# Mutating a minibinder against a putative Christensenellaceae hydrolase

An isoleucine stands out on one loop of the target, a putative hydrolase from Christensenellaceae, in a site that also offers several histidines and a glycine-rich stretch. A 69-residue minibinder is mutated against this site, with each round built on and compared with the running best. All structures and changes in binding are computed, and none has been checked by measurement.

Target sequence: MKLLVDTHTHTVASGHAYSTLRENALFAAKKGLEAFCCTDHGPGLAGGAPDFIISVLQGLPDVLEGVRMIRGCELNILDSEGNIDLSERYLKRTEFLVASMHDIVVAQGTVEENTAALVNALKNKYVDVVGHPGNPHYAVNIEEVVDAAKRCDKLIEINSHSFRHRRGSDKTCPQFIRLCKQKDVRITVSSDAHACYNVGNFEDAVRALEAEDFPQELIVSRSLGAFTEYLRERKQRIEK

Starting binder: SEGERQVRELFSRARRMVEEGVHPEDAAEQLADEFFASEPAKSPELRKLYNRYLKELRDFANRYYARRR

Modelled complex:
Amino acid sequence: MKLLVDTHTHTVASGHAYSTLRENALFAAKKGLEAFCCTDHGPGLAGGAPDFIISVLQGLPDVLEGVRMIRGCELNILDSEGNIDLSERYLKRTEFLVASMHDIVVAQGTVEENTAALVNALKNKYVDVVGHPGNPHYAVNIEEVVDAAKRCDKLIEINSHSFRHRRGSDKTCPQFIRLCKQKDVRITVSSDAHACYNVGNFEDAVRALEAEDFPQELIVSRSLGAFTEYLRERKQRIEK
Amino acid sequence: SEGERQVRELFSRARRMVEEGVHPEDAAEQLADEFFASEPAKSPELRKLYNRYLKELRDFANRYYARRR
């Protein structure tokens, strides 16, 4: 399958990424992507981007190097209540938001506590997708997370980087894929690129999706057309 | 105990990594990979100790990066 939107990328603003926003756009264009989301780590992660970066993104063109740039953030989930590290002032200025648990930000809890963290984050009207939810550092009840995404009409991220770089995710990510297929839960596919050369690198995720015969209509990031339709739904959700 | 020493040594390395310029999330991820692959991770008491040291590493990293803002 060919996927034309990358929903999770980092710039030097994340602190452990090695490319500028323009370099990411150039390589997105080289890969034939129609769009990418700029989703640097939020301010709750030591070394991550300060909240004012969102105001800078607002001042940039929508199209960079011929590719649609979607303004976002990788929010840090702070606790089992699903609290996140960006105020509503800045949340309102974004177009797409990933919410993730990171080792430096939040202690590993019980399965119940980690599950609650993701489920409660999905209930936040600004949150679109739980990022790399198969990370075994934060063991969760996978079915409960997928069920919550269904109830909230929200997304599960299939993070291609995780298959090789988050130990054990090569076993948990296929479980998320199977349950999302079974329960008709929509997904994103992302590179989690920390350098421009990796933007649009979906090889491991695509292999896993093809192995499960995952329906392309459930992948909101398959094209800019599909992603734009999701963003329109998102805007209506937030304005209610 | 030997388990407590192992956990303490892991966190001493992670703190040194941050002092030497390794990103805090990279240091924390490596620490978690090593701890959860180790025998101490099977002990509820050592998991509590791990979580306490992780909080200390986070507090250290936040203070370290606050000086650069």

The starting binder approaches the target mainly with its second and third helices. Binder P24, A28, L57 and R58 gather around target I104, while binder H23, E25 and D26 meet target H16.

## Round 1: E25Y+E29D+F36L

E25Y+E29D+F36L is flagged for a large predicted loss of affinity. Binder E25 originally hydrogen-bonds to the backbone of target D103 and I104, E29 lies near the like charge of D103, and F36 rests on target Q108. The variant cannot be placed reliably, so the loss cannot be assigned to any one mutation.

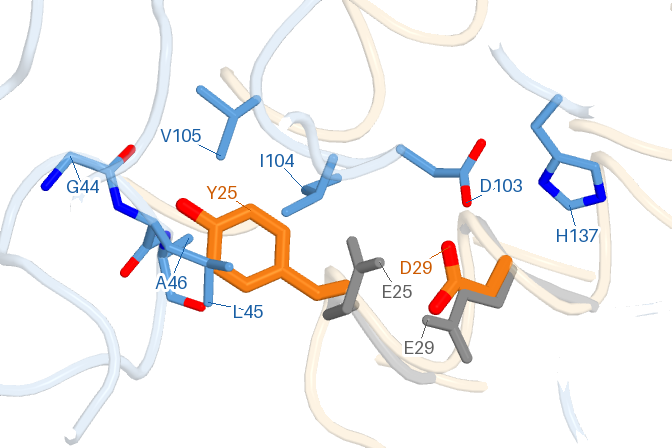
E25Y and E29D overlaid on the earlier pose near target L45, D103, I104 and H137, with old side chains gray, new ones orange and target residues blue. Dashes in these pictures mark polar contacts in a single prediction; the discussion ignores those that don't recur across predictions.

## Round 2: H23L+E25W

For the H23L+E25W variant, predicted affinity falls far below the running best. Binder H23, in the loop before helix 2, hydrogen-bonds to the backbone of target S14 and G47. Leucine cannot make these bonds, and tryptophan replaces the E25 carboxylate with a bulky ring. Either could explain why no dependable pose emerges.

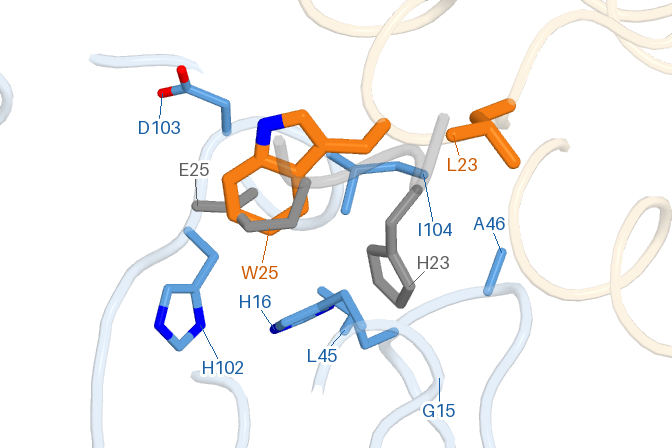
H23L and E25W beside target G15, H16, L45, H102, D103 and I104.

## Round 3: L54Q

In the L54Q variant, modelled recognition of the target is much poorer. Binder L54, on helix 3, only grazes target D103, V106 and A107, yet glutamine leaves the binding mode uncertain. Such light contacts hardly explain the loss; a nonpolar side chain here may also support the binder's own fold.

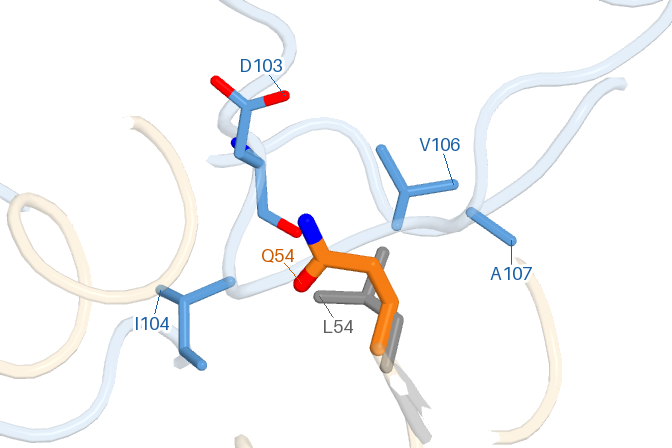
L54Q superimposed on the earlier pose, with target D103, I104, V106 and A107.

## Round 4: E25L+D26T

Binding under E25L+D26T is predicted to be severely impaired. Leucine cannot reproduce the backbone hydrogen bonds of binder E25, and threonine may be too short to keep the bond from binder D26 to target H16. Without a credible complex, the two effects remain inseparable.

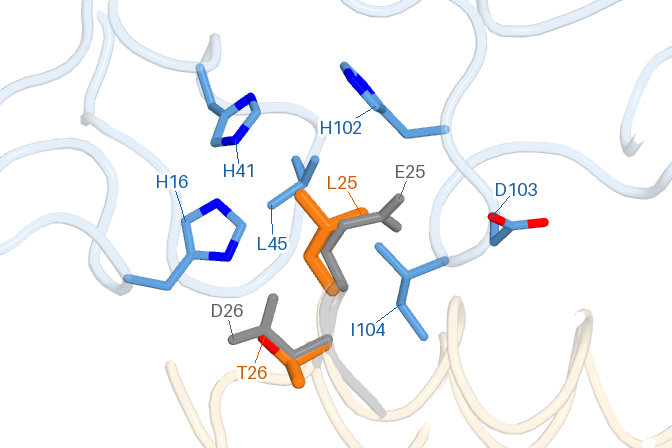
E25L and D26T overlaid on the earlier pose near target H16, H41, L45, H102, D103 and I104.

## Round 5: A37V+L57N

The prediction for A37V+L57N signals a steep drop in affinity. Binder A37 only brushes target R167, whereas L57 lies against target I104. The variant has no well-defined pose. Asparagine is a plausible cause, being a poor partner for isoleucine, although the added bulk of valine may contribute.

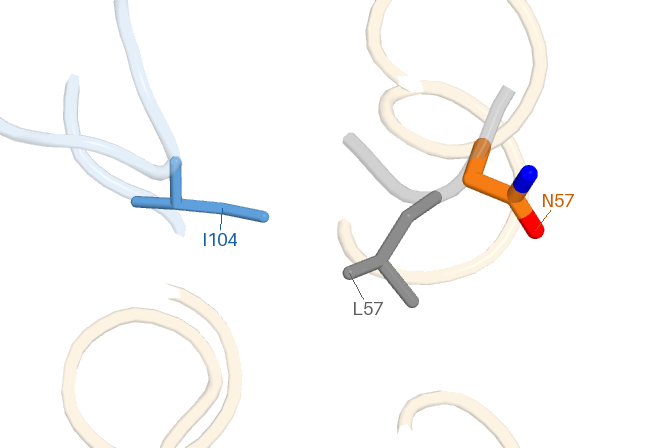
L57N superimposed on the earlier pose beside target I104.

## Round 6: D26E

For the D26E variant, computed affinity falls sharply. Binder D26 both touches and hydrogen-bonds to target H16, while glutamate loses the bond and scarcely reaches the ring. Since the charge is unchanged, the extra methylene probably puts the carboxylate out of position.

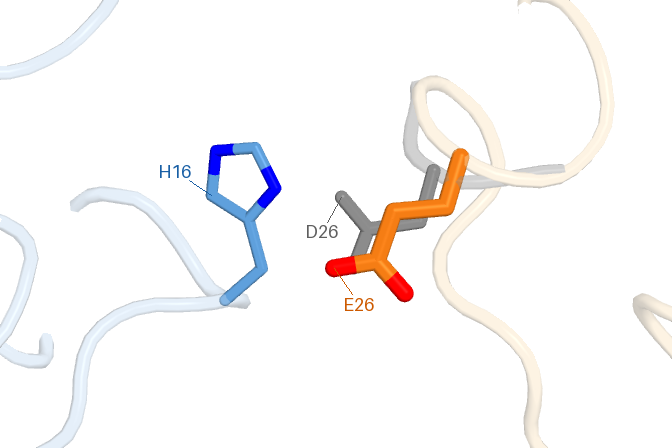
D26E beside target H16.

## Round 7: H23W+A28P+E29L

In the H23W+A28P+E29L variant, predicted recognition is far poorer, and no convincing pose is found. Tryptophan may crowd the target's glycine-rich loop, and proline may distort helix 2 where binder A28 meets target D103 and I104. Any benefit from removing the charge of binder E29 near D103 is hidden.

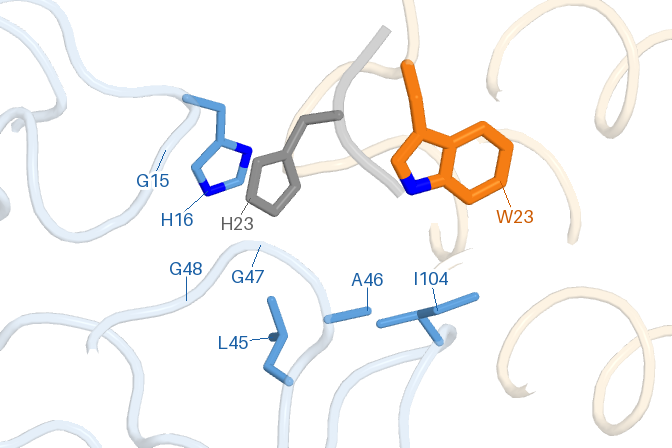
H23W overlaid on the earlier pose near target G15, H16, A46, G47 and G48.

## Round 8: Y64R

Binding under Y64R is predicted to improve, and the variant becomes the running best. Neither tyrosine nor arginine at this helix 3 position makes steady contact with the target. Binder R58, however, gains a hydrogen bond to the backbone of target I104, which suggests an indirect effect on how the helix sits.

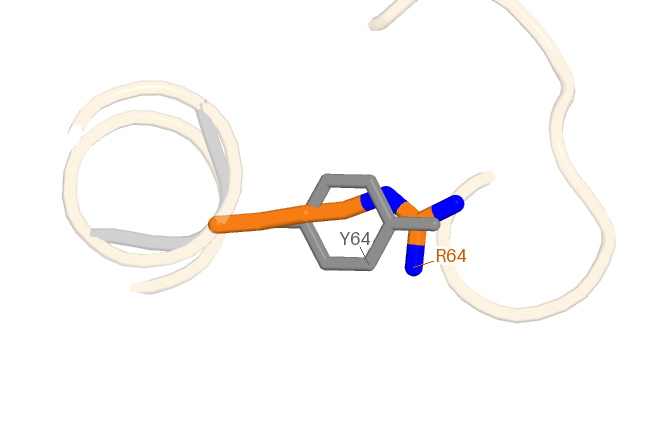
Y64R, with no target residue close enough to be drawn.

## Round 9: Y50H+R58M+Y65T

Y50H+R58M+Y65T is flagged for a major loss of predicted affinity, with no reliable placement on the target. Methionine cannot replace the hydrogen bonds from binder R58 to the backbone of target I104 and V105. Threonine removes the ring that binder Y65 lays on target G47, and Y50H alters a slight contact with target Q108. Their separate effects are unresolved.

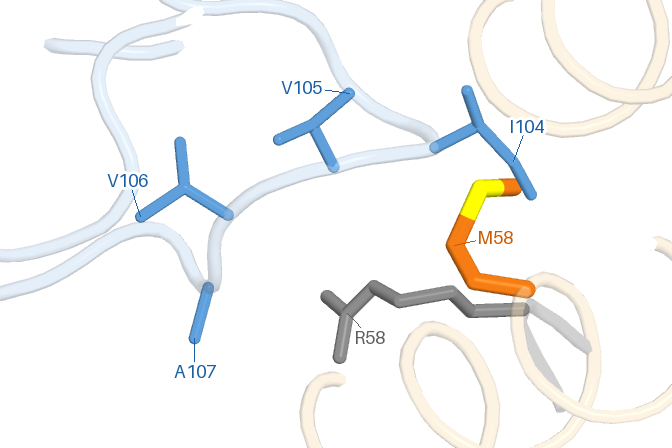
R58M superimposed on the earlier pose near target I104, V105, V106 and A107.

## Round 10: E25Y

For the E25Y variant, expected affinity falls well below the running best, which still carries only Y64R. Tyrosine removes a negative charge near target D103, but also the carboxylate that bonds to the backbone of target D103 and I104. The pose becomes uncertain, so in this background the ring apparently fails to compensate.

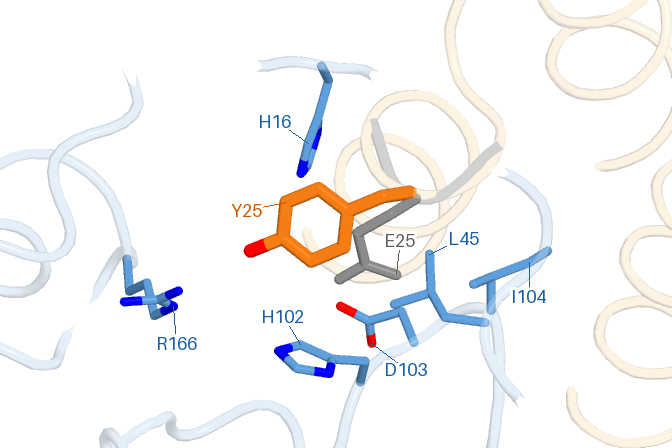
E25Y overlaid on the earlier pose near target H16, L45, H102, D103, I104 and R166.

## Round 11: E25Y+P40I+L54M

In the E25Y+P40I+L54M variant, predicted recognition is improved over the running best, and all three mutations are carried forward. Binder Y25 gives up the backbone bonds of glutamate but nestles against target H16, H41, L45 and H102 and hydrogen-bonds to target R166. An uncharged aromatic ring plausibly suits these histidines and the nearby acidic D103.

Binder M54 touches target D103, as leucine does in the preceding design, and loop position 40 makes no steady target contact with either side chain. Elsewhere, binder Y50 gains a hydrogen bond to target Q108 and A32 meets D103, while binder N51 and R58 lose their bonds to the backbone of Q108 and I104, respectively. Because E25Y alone fares badly, P40I, L54M or both presumably help accommodate the ring.

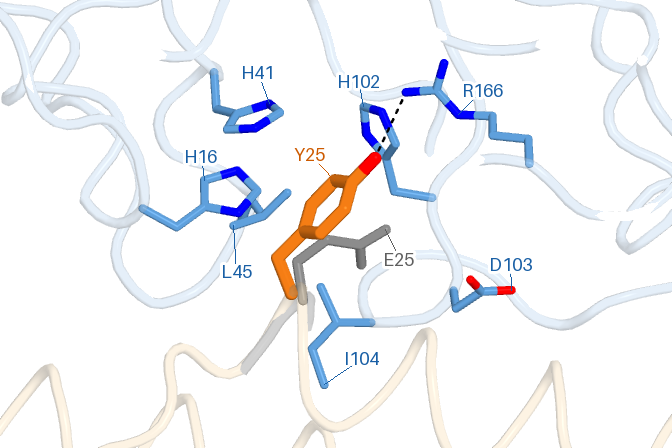
E25Y among target H16, H41, L45, H102, D103, I104 and R166.

## Round 12: M54K+Y65F

Binding under M54K+Y65F is computed to be greatly impaired. Lysine might seem a match for target D103, but the variant finds no secure pose. As with L54Q, a polar group may be unwelcome at binder position 54. The loss of the hydroxyl from Y65, which lies on target A46 and G47, could also matter.

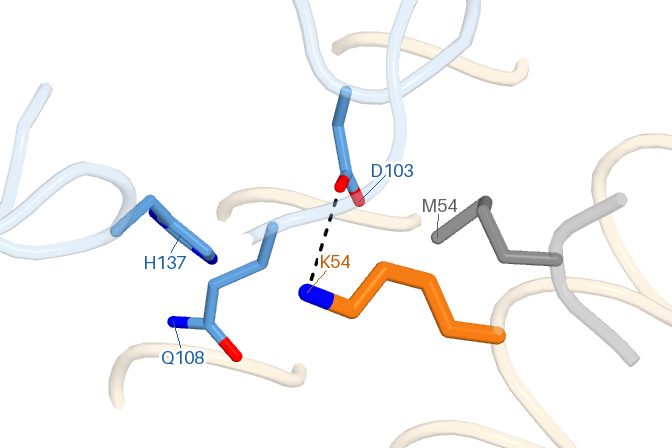
M54K with target D103, Q108 and H137.

## Round 13: F11Y+V22T

F11Y+V22T is flagged for a predicted gain in affinity, and both mutations join the running best. Each adds a hydroxyl, in helix 1 and the following loop respectively, without steady target contact before or after. Binder R47 now hydrogen-bonds to the backbone of target Q108 and A61 meets target I104, while binder A32 leaves target D103. A small repositioning is plausible, but neither mutation can be credited alone.

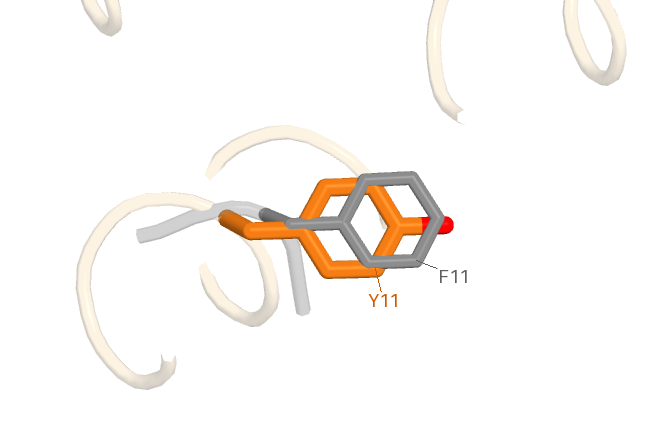
F11Y, with no target residue near enough to be shown.

## Round 14: L57Q

For the L57Q variant, modelled affinity drops steeply and the pose becomes unreliable. Binder L57 by now only skims target I104, so lost contact is an incomplete explanation. Together with the variant containing L57N, the result suggests that this position needs a nonpolar side chain, perhaps to hold the helices together.

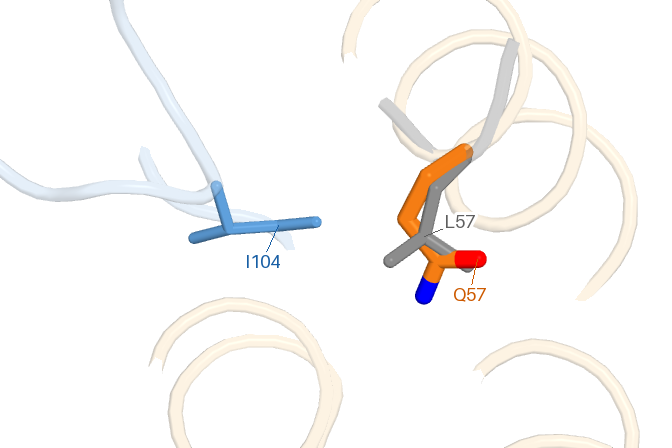
L57Q superimposed on the earlier pose beside target I104.

## Round 15: D33N+F36M+A61V

In the D33N+F36M+A61V variant, expected recognition is much poorer. Binder N33 keeps the hydrogen bond to target H137, and M36 retains contact with H137 but loses target Q108. Binder V61 only grazes target A46 and I104, whereas alanine sits against I104.

Binder E29 gains a salt bridge to target R166 and M54 settles on target D103. However, binder H23 loses its bond to target G47, and P24 lifts off target A46 and I104. The combination appears to loosen the start of helix 2, a cost the new contacts do not offset.

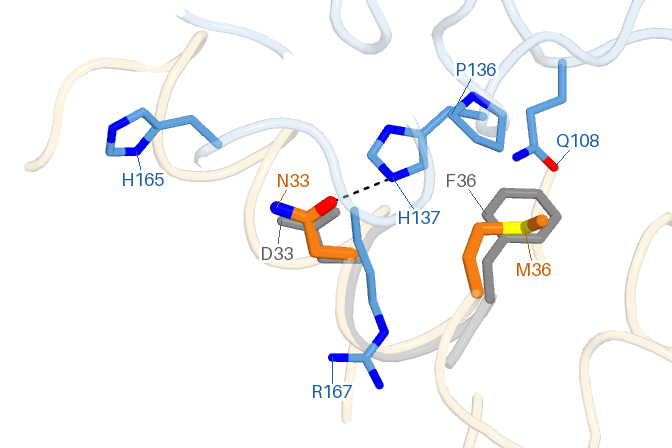
D33N and F36M near target Q108, P136, H137, H165 and R167.

## Round 16: H23F+E29M+L57Q

Binding under H23F+E29M+L57Q is predicted to be heavily impaired, again without a trustworthy pose. Phenylalanine lacks the ring nitrogens through which binder H23 bonds to target S14 and G47, and methionine removes a charge near target D103. L57Q is already damaging alone, so little can be concluded about the other two.

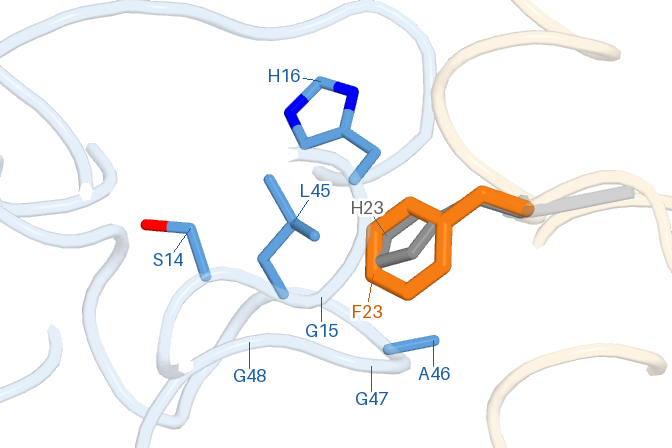
H23F overlaid on the earlier pose near target S14, G15, H16, A46, G47 and G48.

## The resulting design

The best design carries F11Y+V22T+E25Y+P40I+L54M+Y64R. It is predicted to bind far better than the starting binder, with a confidently modelled interface.

Final binder: SEGERQVRELYSRARRMVEEGTHPYDAAEQLADEFFASEIAKSPELRKLYNRYMKELRDFANRRYARRR

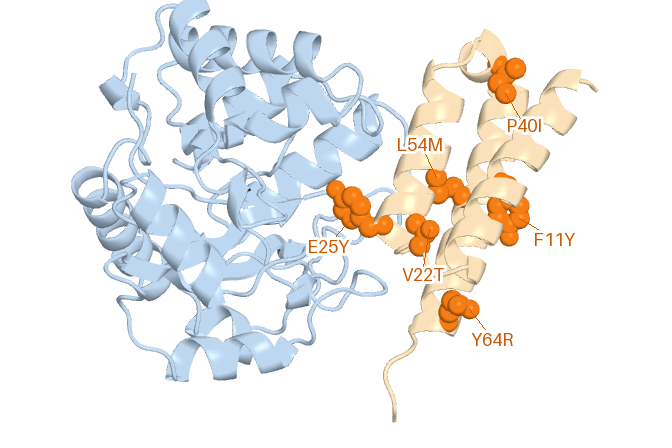
The whole final complex, with the target pale blue, the binder pale orange and side chains that differ from the start as orange spheres.

## What the target asks of a binder

The predictions favor a binder anchored at the start of helix 2. There, H23 hydrogen-bonds to the backbone of target S14 and G47, and the short carboxylate of D26 meets target H16. Tyrosine at binder position 25 fits among the target's histidines and reaches target R166, but is favored only in the company of P40I+L54M.

Around target I104, the models retain compact nonpolar side chains at binder positions 24, 28 and 61, with R58 bonding to the backbone of target D103 and V106. Binder D33 and F36 engage target H137, R47 and Y50 hydrogen-bond to target Q108, and Y65 covers target A46 and G47. Most of these preferences rest on contacts and combined mutations, not on isolated substitutions.

The clearest predicted liabilities are a longer acid at binder position 26 and polar replacements at 54 and 57, even where target contact is slight. Every variant replacing H23 also fares badly, though always with other mutations present. Positions outside the interface deserve attention too, since Y64R and F11Y+V22T improve predicted binding without steady contacts of their own.